Designing a nanobody against a cytochrome c domain-containing protein

The binder covers a largely hydrophobic surface on its target, a cytochrome c domain-containing protein. A helix on one side displays phenylalanines and a leucine, while short strands and loops beside it contribute tyrosines, a tryptophan and a proline. The starting nanobody meets the helix mainly with its framework, CDR1 and CDR2, and lays its CDR3 loop along the strands.

Target sequence: MPLHERARAAEYLRTAPVIIALMGHTEDVVDQKFSVMGGSALHSDGTYYWRRDTAEYVETYGTRLPSAFMEHGGRTDWHAPSLTDEEIMDIDDFFMSLRTQG

Starting nanobody: QVQLVESGGGSVQPGGSLRLSCVVSGYTGILLASGWFRQVPGKGLEWVSGISSDTGNAYYADSVKGRFTISQDNAKNTVYLQMNSLKPEDTAMYYCAALIADDGGLIMHMYWGKGTQVTVSS

Predicted structure:
Amino acid sequence: MPLHERARAAEYLRTAPVIIALMGHTEDVVDQKFSVMGGSALHSDGTYYWRRDTAEYVETYGTRLPSAFMEHGGRTDWHAPSLTDEEIMDIDDFFMSLRTQG
Amino acid sequence: QVQLVESGGGSVQPGGSLRLSCVVSGYTGILLASGWFRQVPGKGLEWVSGISSDTGNAYYADSVKGRFTISQDNAKNTVYLQMNSLKPEDTAMYYCAALIADDGGLIMHMYWGKGTQVTVSS
């Protein structure tokens, strides 16, 4: 991933709304280069979902993201949308139930 | 192309039962979870039930606990919602949802079916 695209994608991943806030930190499982406070917190732009620590993997390693996501982000010029509190709350119960699976 | 196809909706009297099905196909990543949401006109989308694809653990909204049962058949890529003791307030459009991650697991996408109508009336 080109450096400029990597940085823009990482910014998008960090600034999109948080739909599930979690307090634990996560450790880099690749080469232990970072840890992220709330790294398992869930972000979304209304279409896609990702962990907070996803941005650090992208920025640190240039980790490839799915082409559909990259096209999606590029179409919005990497500007994350706002979500309403109602939009966030309606899906929250579904995702919270999934997080107890680990 | 990812497709979610619901079936099993219809009209039933209060106290009746229906079984919804949703076939999930066309994905290349990892199916993490499936579930059901519903929407009543004039209200927002409401989560009903979810099931983890790998553990089979099932979860329910308080309003349906004890009456609805979610299950899955991984060999058929199908998720089911058995709805018993149906009430007029269960009348809604029911949407199947699937959470699918890419091979790297970094980006997840929620996919939705087109919905199936459930109507509970006297």

All structures and outcomes here come from computation, not experiment. Residues are numbered sequentially along each chain, without an antibody numbering scheme, and mutations always belong to the binder. Each design is built on the running best, and its mutations are kept only if it ranks higher.

Q: The binder's Asp54, in CDR2, makes no lasting contact, while Leu99, in CDR3, rests against the target's Phe95. What do D54N and L99W do together?

A: The design ranks far lower, and the model cannot place it reliably on the target. Tryptophan may be too bulky beside Phe95, though the pairing prevents a firm attribution.

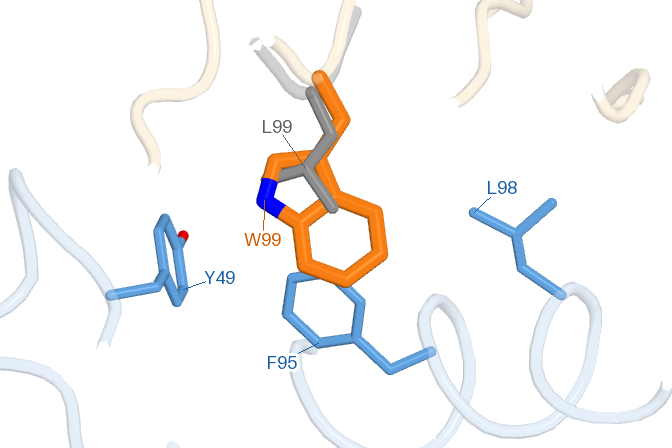
L99W near the target's Tyr49, Phe95 and Leu98, with the old side chain gray, the new one orange and target residues blue. These views use one predicted model apiece and draw its polar contacts as dashes; the discussion ignores those that don't recur across predictions.

Q: Ser52, in the binder's CDR2, hydrogen-bonds to the target's Gln101. How does S52N fare?

A: It is predicted to be neutral. Asparagine makes a hydrogen bond to the same partner, so it probably does the same job.

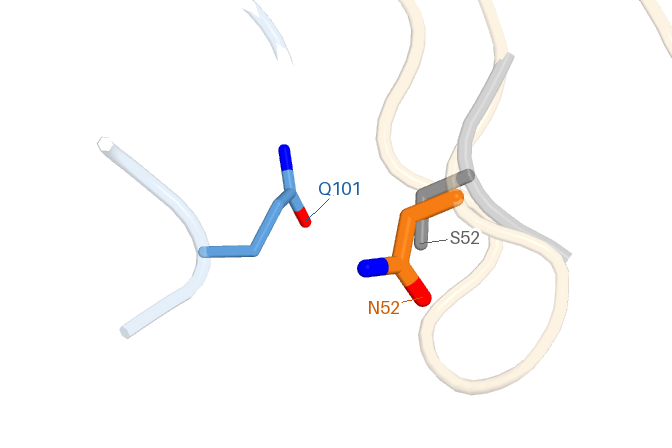
S52N beside the target's Gln101.

Q: The binder's Tyr59, also in CDR2, lies against the target's Ser97 and hydrogen-bonds to Thr100. What happens with Y59V?

A: The rank is essentially unchanged. Valine keeps the Ser97 contact and gives up the hydrogen bond, suggesting that the ring and its hydroxyl contribute little.

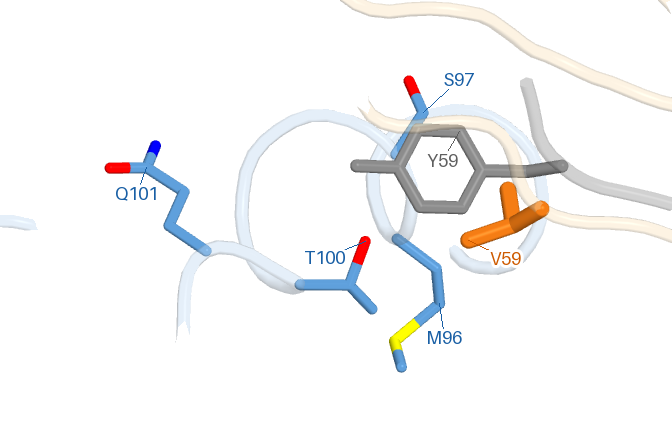
Y59V with the target's Met96, Ser97, Thr100 and Gln101.

Q: What if S52D replaces the binder's serine that bonds to target Gln101, while D102W replaces the CDR3 aspartate touching target Pro66?

A: The predicted effect is negative. Asp52 loses the hydrogen bond and only grazes the target's Leu98. Trp102 reaches the target's Tyr48, Pro66, Ala68 and Phe69, but broader contact does not make the pair an improvement. Either mutation could be responsible.

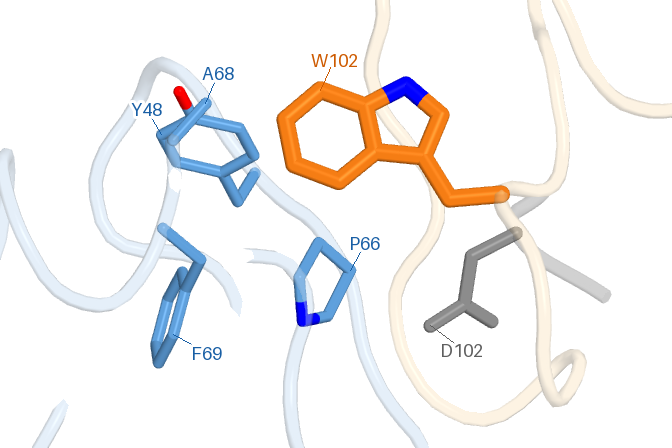
D102W among the target's Tyr48, Pro66, Ala68 and Phe69.

Q: Ser34, in the binder's CDR1, only brushes the target's Phe94. Does S34G matter?

A: It is predicted to be harmless. Glycine remains just as marginal to the interface, so the serine side chain seems dispensable.

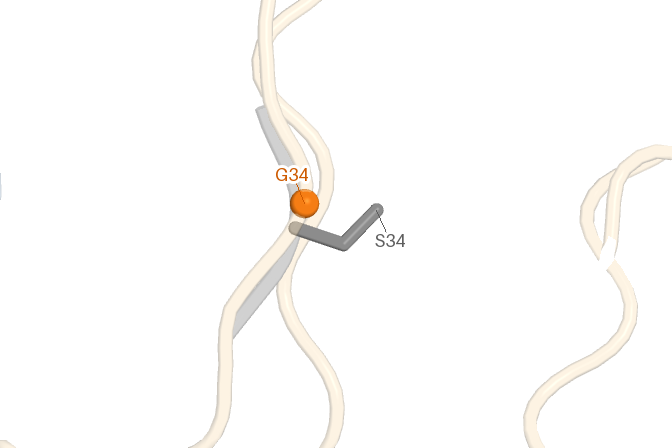
S34G, with no target residue close enough to be drawn.

Q: The binder's Gly50, in CDR2, grazes target Phe94, and His109, in CDR3, sits against target Thr47 and Tyr48. What comes of G50M with H109Y?

A: The pair ranks about level with the running best. Met50 spreads over the target's Phe94, Ser97 and Leu98, and Tyr109 keeps the histidine's partners. There seems to be room for methionine, but no net reward.

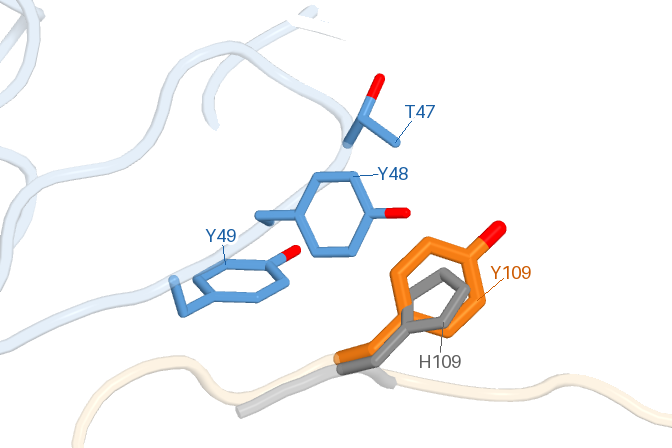
H109Y next to the target's Thr47, Tyr48 and Tyr49.

Q: Thr55, in the binder's CDR2, lightly touches target Gln101. Leu106, in CDR3, nestles against target Thr54, Thr63 and Leu65, with a backbone hydrogen bond to Thr54. How do T55I and L106R fare?

A: They are predicted to be strongly deleterious, and no dependable binding arrangement emerges. A charge in the leucine's largely nonpolar niche is a plausible cause, although T55I may contribute.

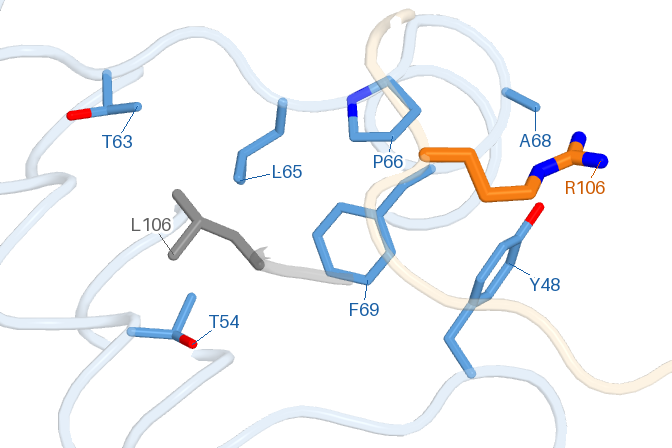
L106R, laid onto the earlier design's pose, with target residues including Thr54, Thr63 and Leu65.

Q: What does L99Q do on its own, replacing the binder's leucine against target Phe95?

A: The predicted effect is strongly negative, with the complex left uncertain. Glutamine is similar in size but polar, so the site probably needs a hydrophobic group. The earlier tryptophan design hints that fit matters too.

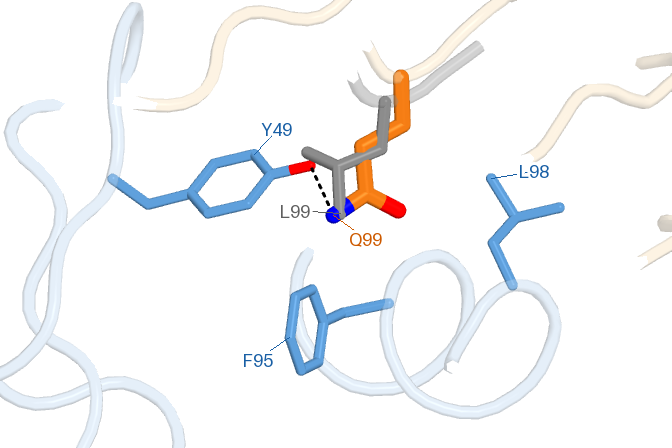
L99Q near the target's Tyr49, Phe95 and Leu98.

Q: Gly35, in the binder's CDR1, is just within reach of target Phe94. What is the effect of G35M?

A: The design ranks lower and has no trustworthy placement. The glycine may leave space that Phe94 or neighboring binder side chains need.

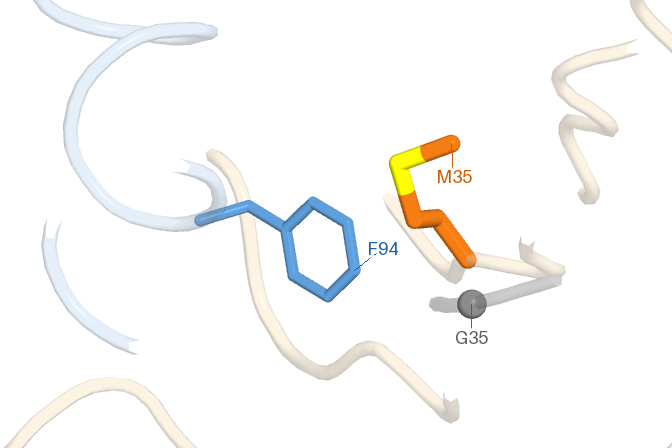
G35M beside the target's Phe94.

Q: The binder's Tyr59 contacts target Ser97 and Thr100, and His109 contacts target Thr47 and Tyr48. What about Y59S with H109E?

A: This design ranks higher and becomes the running best. Ser59 only skims the target's Ser97 and Gln101, Glu109 retains Tyr48, and the binder's Trp112 gains contact with target Ile91. The contacts do not clearly explain the gain, and neither mutation is isolated.

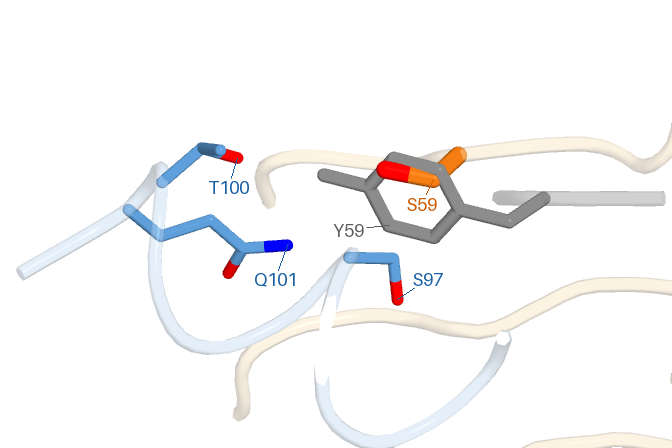
Y59S with the target's Ser97, Thr100 and Gln101.

Q: In the running best, CDR1's Ala33 presses against the target's Phe94 and Leu98. What does A33G do?

A: It is predicted to be beneficial and is carried forward. Gly33 hardly reaches either residue, but the binder's Leu99 now meets target Leu98. Removing the methyl group may let the helix settle against CDR3.

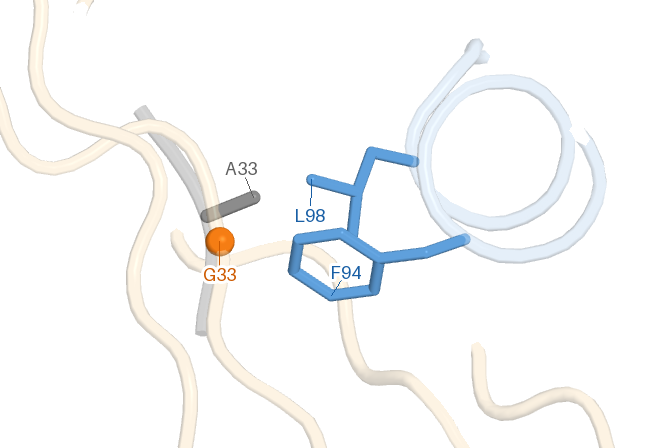
A33G facing the target's Phe94 and Leu98.

Q: The binder's Ser52 now grazes target Leu98, while Leu106 still contacts target Thr54, Thr63 and Leu65. How does S52R with L106V compare?

A: The predicted effect is neutral. Arg52 lies along Leu98, while Val106 keeps only Thr54 and loses the backbone hydrogen bond. A gain may offset a loss, or both mutations may simply be tolerated.

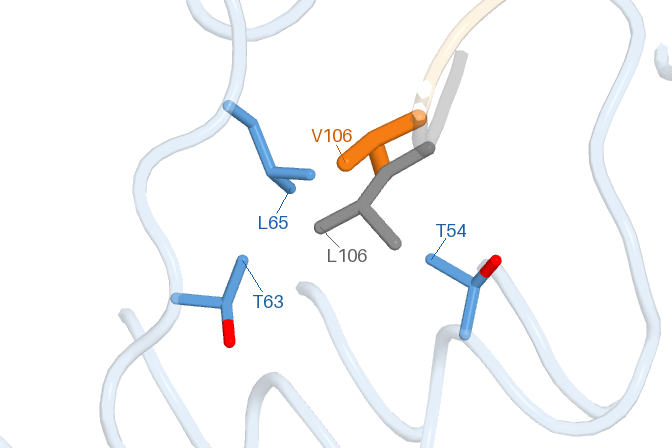
L106V near the target's Thr54, Thr63 and Leu65.

Q: The binder's Ser34 brushes target Phe94 and Leu98, and Asp102 touches target Pro66. What follows from S34I and D102E?

A: The pair is predicted to be harmful. Ile34 still scarcely meets Phe94 and Glu102 keeps Pro66, but the binder's Leu106 loses its backbone bond to target Thr54. One of the larger side chains may be shifting CDR3.

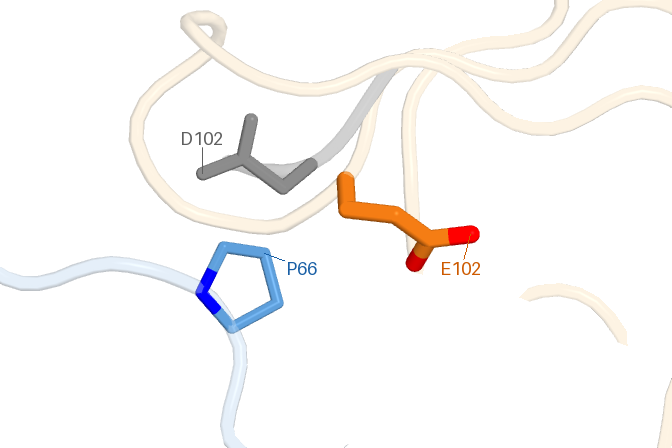
D102E beside the target's Pro66.

Q: In CDR3, Asp102 sits by target Pro66 and Glu109 by target Tyr48. What happens with D102S and E109L?

A: The design ranks much lower. Both contacts survive, and Leu109 adds target Thr47, so the local contacts offer little explanation. Losing two negative charges could matter for the loop's shape or electrostatics.

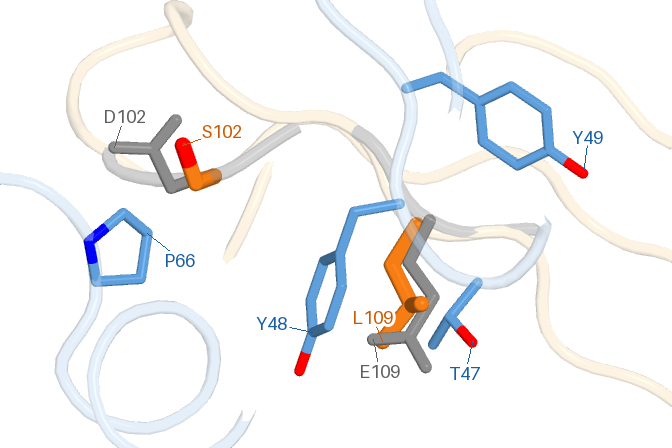
E109L and D102S with the target's Thr47, Tyr48, Tyr49 and Pro66.

Q: What if S34N changes the binder's serine at the edge of target Phe94 and Leu98, and E109H changes its glutamate on target Tyr48?

A: Together they are predicted to be very harmful. Asn34 stays peripheral, and His109 touches the target's Thr47 and Tyr48 as it did originally. This design and the previous one both remove Glu109, which suggests that the glutamate matters.

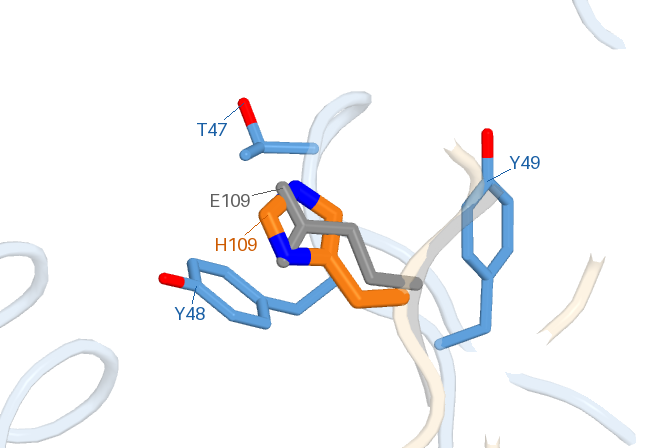
E109H near the target's Thr47, Tyr48 and Tyr49.

Q: The binder's Thr55 now rests on target Thr100, while CDR3's Gly105 has no stable contact. How do T55S and G105L fare?

A: The predicted effect is positive, and both join the running best. Ser55 lets go of the target, and the backbone of Leu105 hydrogen-bonds to target Arg51. Nearby, the binder's Leu106 gains target Tyr57, and Met108 gains target Phe95. Replacing a flexible glycine may steady the loop, though T55S could share the credit.

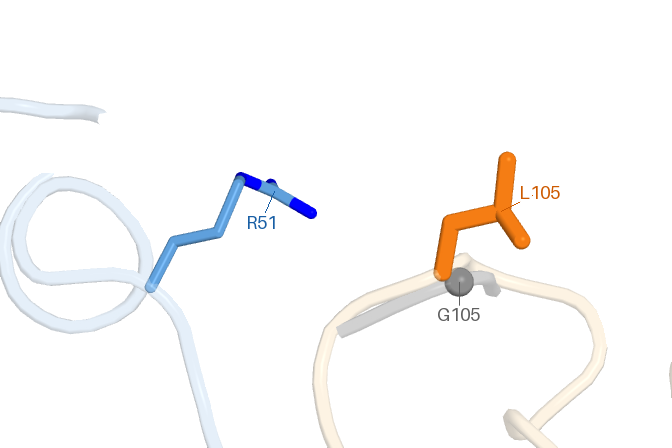
G105L beside the target's Arg51.

Q: The binder's Ser52 skims target Leu98, and Leu106 contacts target Thr54, Tyr57, Thr63 and Leu65. What do S52L and L106M do?

A: They rank far below the running best. Leu52 leans on Leu98 and Met106 keeps all of the leucine's partners, but the binder's Leu105 loses its bond to target Arg51 and Met108 leaves target Phe95. CDR3 may be seated less well, through either mutation.

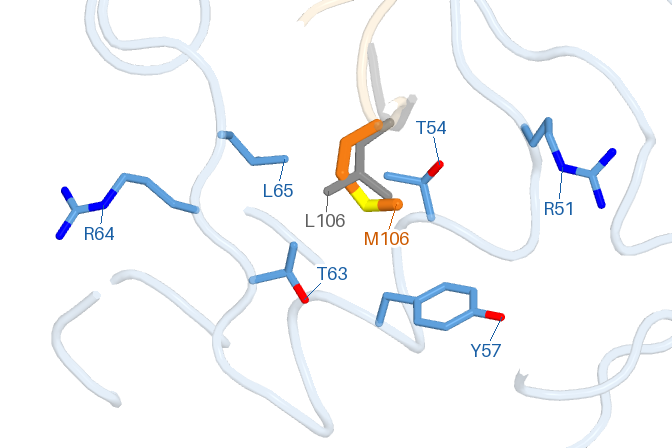
L106M with target residues including Arg51, Thr54, Tyr57, Thr63 and Leu65.

Q: With the binder's Ser52 grazing target Leu98 and Glu109 against target Tyr48, what is the result of S52N plus E109H?

A: The combination is predicted to be strongly deleterious. Asn52 contacts Leu98 and hydrogen-bonds to its backbone, while His109 adds target Thr47. S52N alone is neutral in the starting design, so losing Glu109 is the likelier cause, although the contacts do not show why.

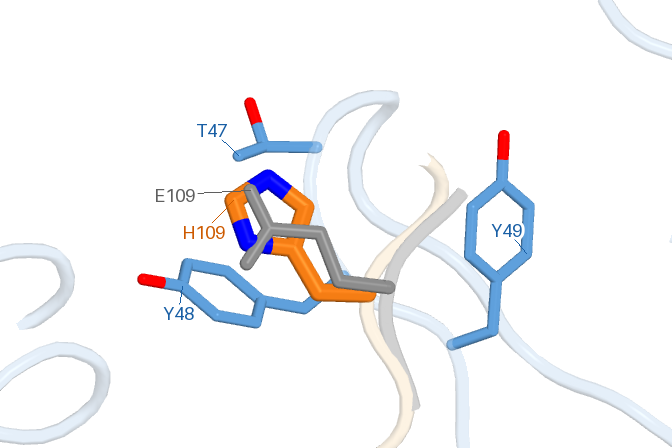
E109H alongside the target's Thr47, Tyr48 and Tyr49.

Q: In CDR2, Gly50 lightly touches target Phe94 and Ser97, and Ser52 grazes target Leu98. What comes of G50R and S52R?

A: The design ranks far lower. Arg50 meets Phe94 and hydrogen-bonds to Ser97, and Arg52 bonds to the backbone of target Leu98 and Gln101. Since earlier neutral designs contain Met50 or Arg52, the likely trouble is a charge beside Phe94 or two arginines crowded together.

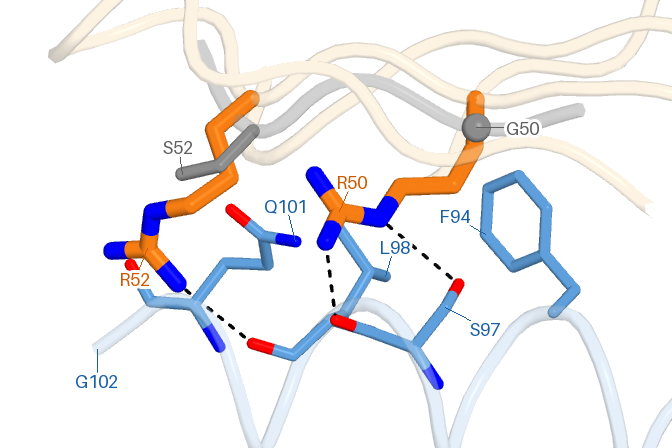
G50R and S52R with the target's Phe94, Ser97, Leu98, Gln101 and Gly102.

The best design overall carries A33G, T55S, Y59S, G105L and H109E. It ranks far above the start, and its interface is predicted with confidence.

Final nanobody: QVQLVESGGGSVQPGGSLRLSCVVSGYTGILLGSGWFRQVPGKGLEWVSGISSDSGNASYADSVKGRFTISQDNAKNTVYLQMNSLKPEDTAMYYCAALIADDGLLIMEMYWGKGTQVTVSS

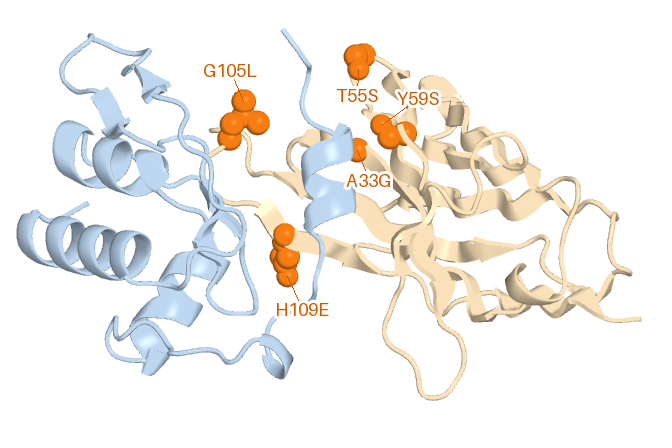
The final complex, with the target pale blue, the binder pale orange and side chains that differ from the start as orange spheres.

For this target, the predictions favor a hydrophobic CDR3 supported by backbone hydrogen bonds. The binder's Leu99 covers target Phe94, Phe95 and Leu98. Leu106 fits against target Thr54, Tyr57, Thr63 and Leu65, and Ile107 against target Tyr48, Trp50, Leu65, Pro66 and Phe69. The backbones of binder residues 105, 106 and 108 bond to target Arg51, Thr54 and Tyr49, respectively. The binder's Met108 and Met110 bridge the strands and helix, while framework Phe37 and Trp47 flank target Phe94. These last four and Ile107 are never mutated, so their importance rests on modelled contacts alone.

Around that core, the predictions favor glycine at binder positions 33 and 35, accept serine at 55 and 59, and lean toward glutamate at 109 and aspartate at 102, though the evidence for both acids comes from paired mutations. They argue against glutamine at 99 and methionine at 35 and, less certainly, against tryptophan at 99, arginine at 50 or 106, and the pairing of Leu52 with Met106. Extra contacts from bulkier CDR2 side chains bring no predicted gain in these designs.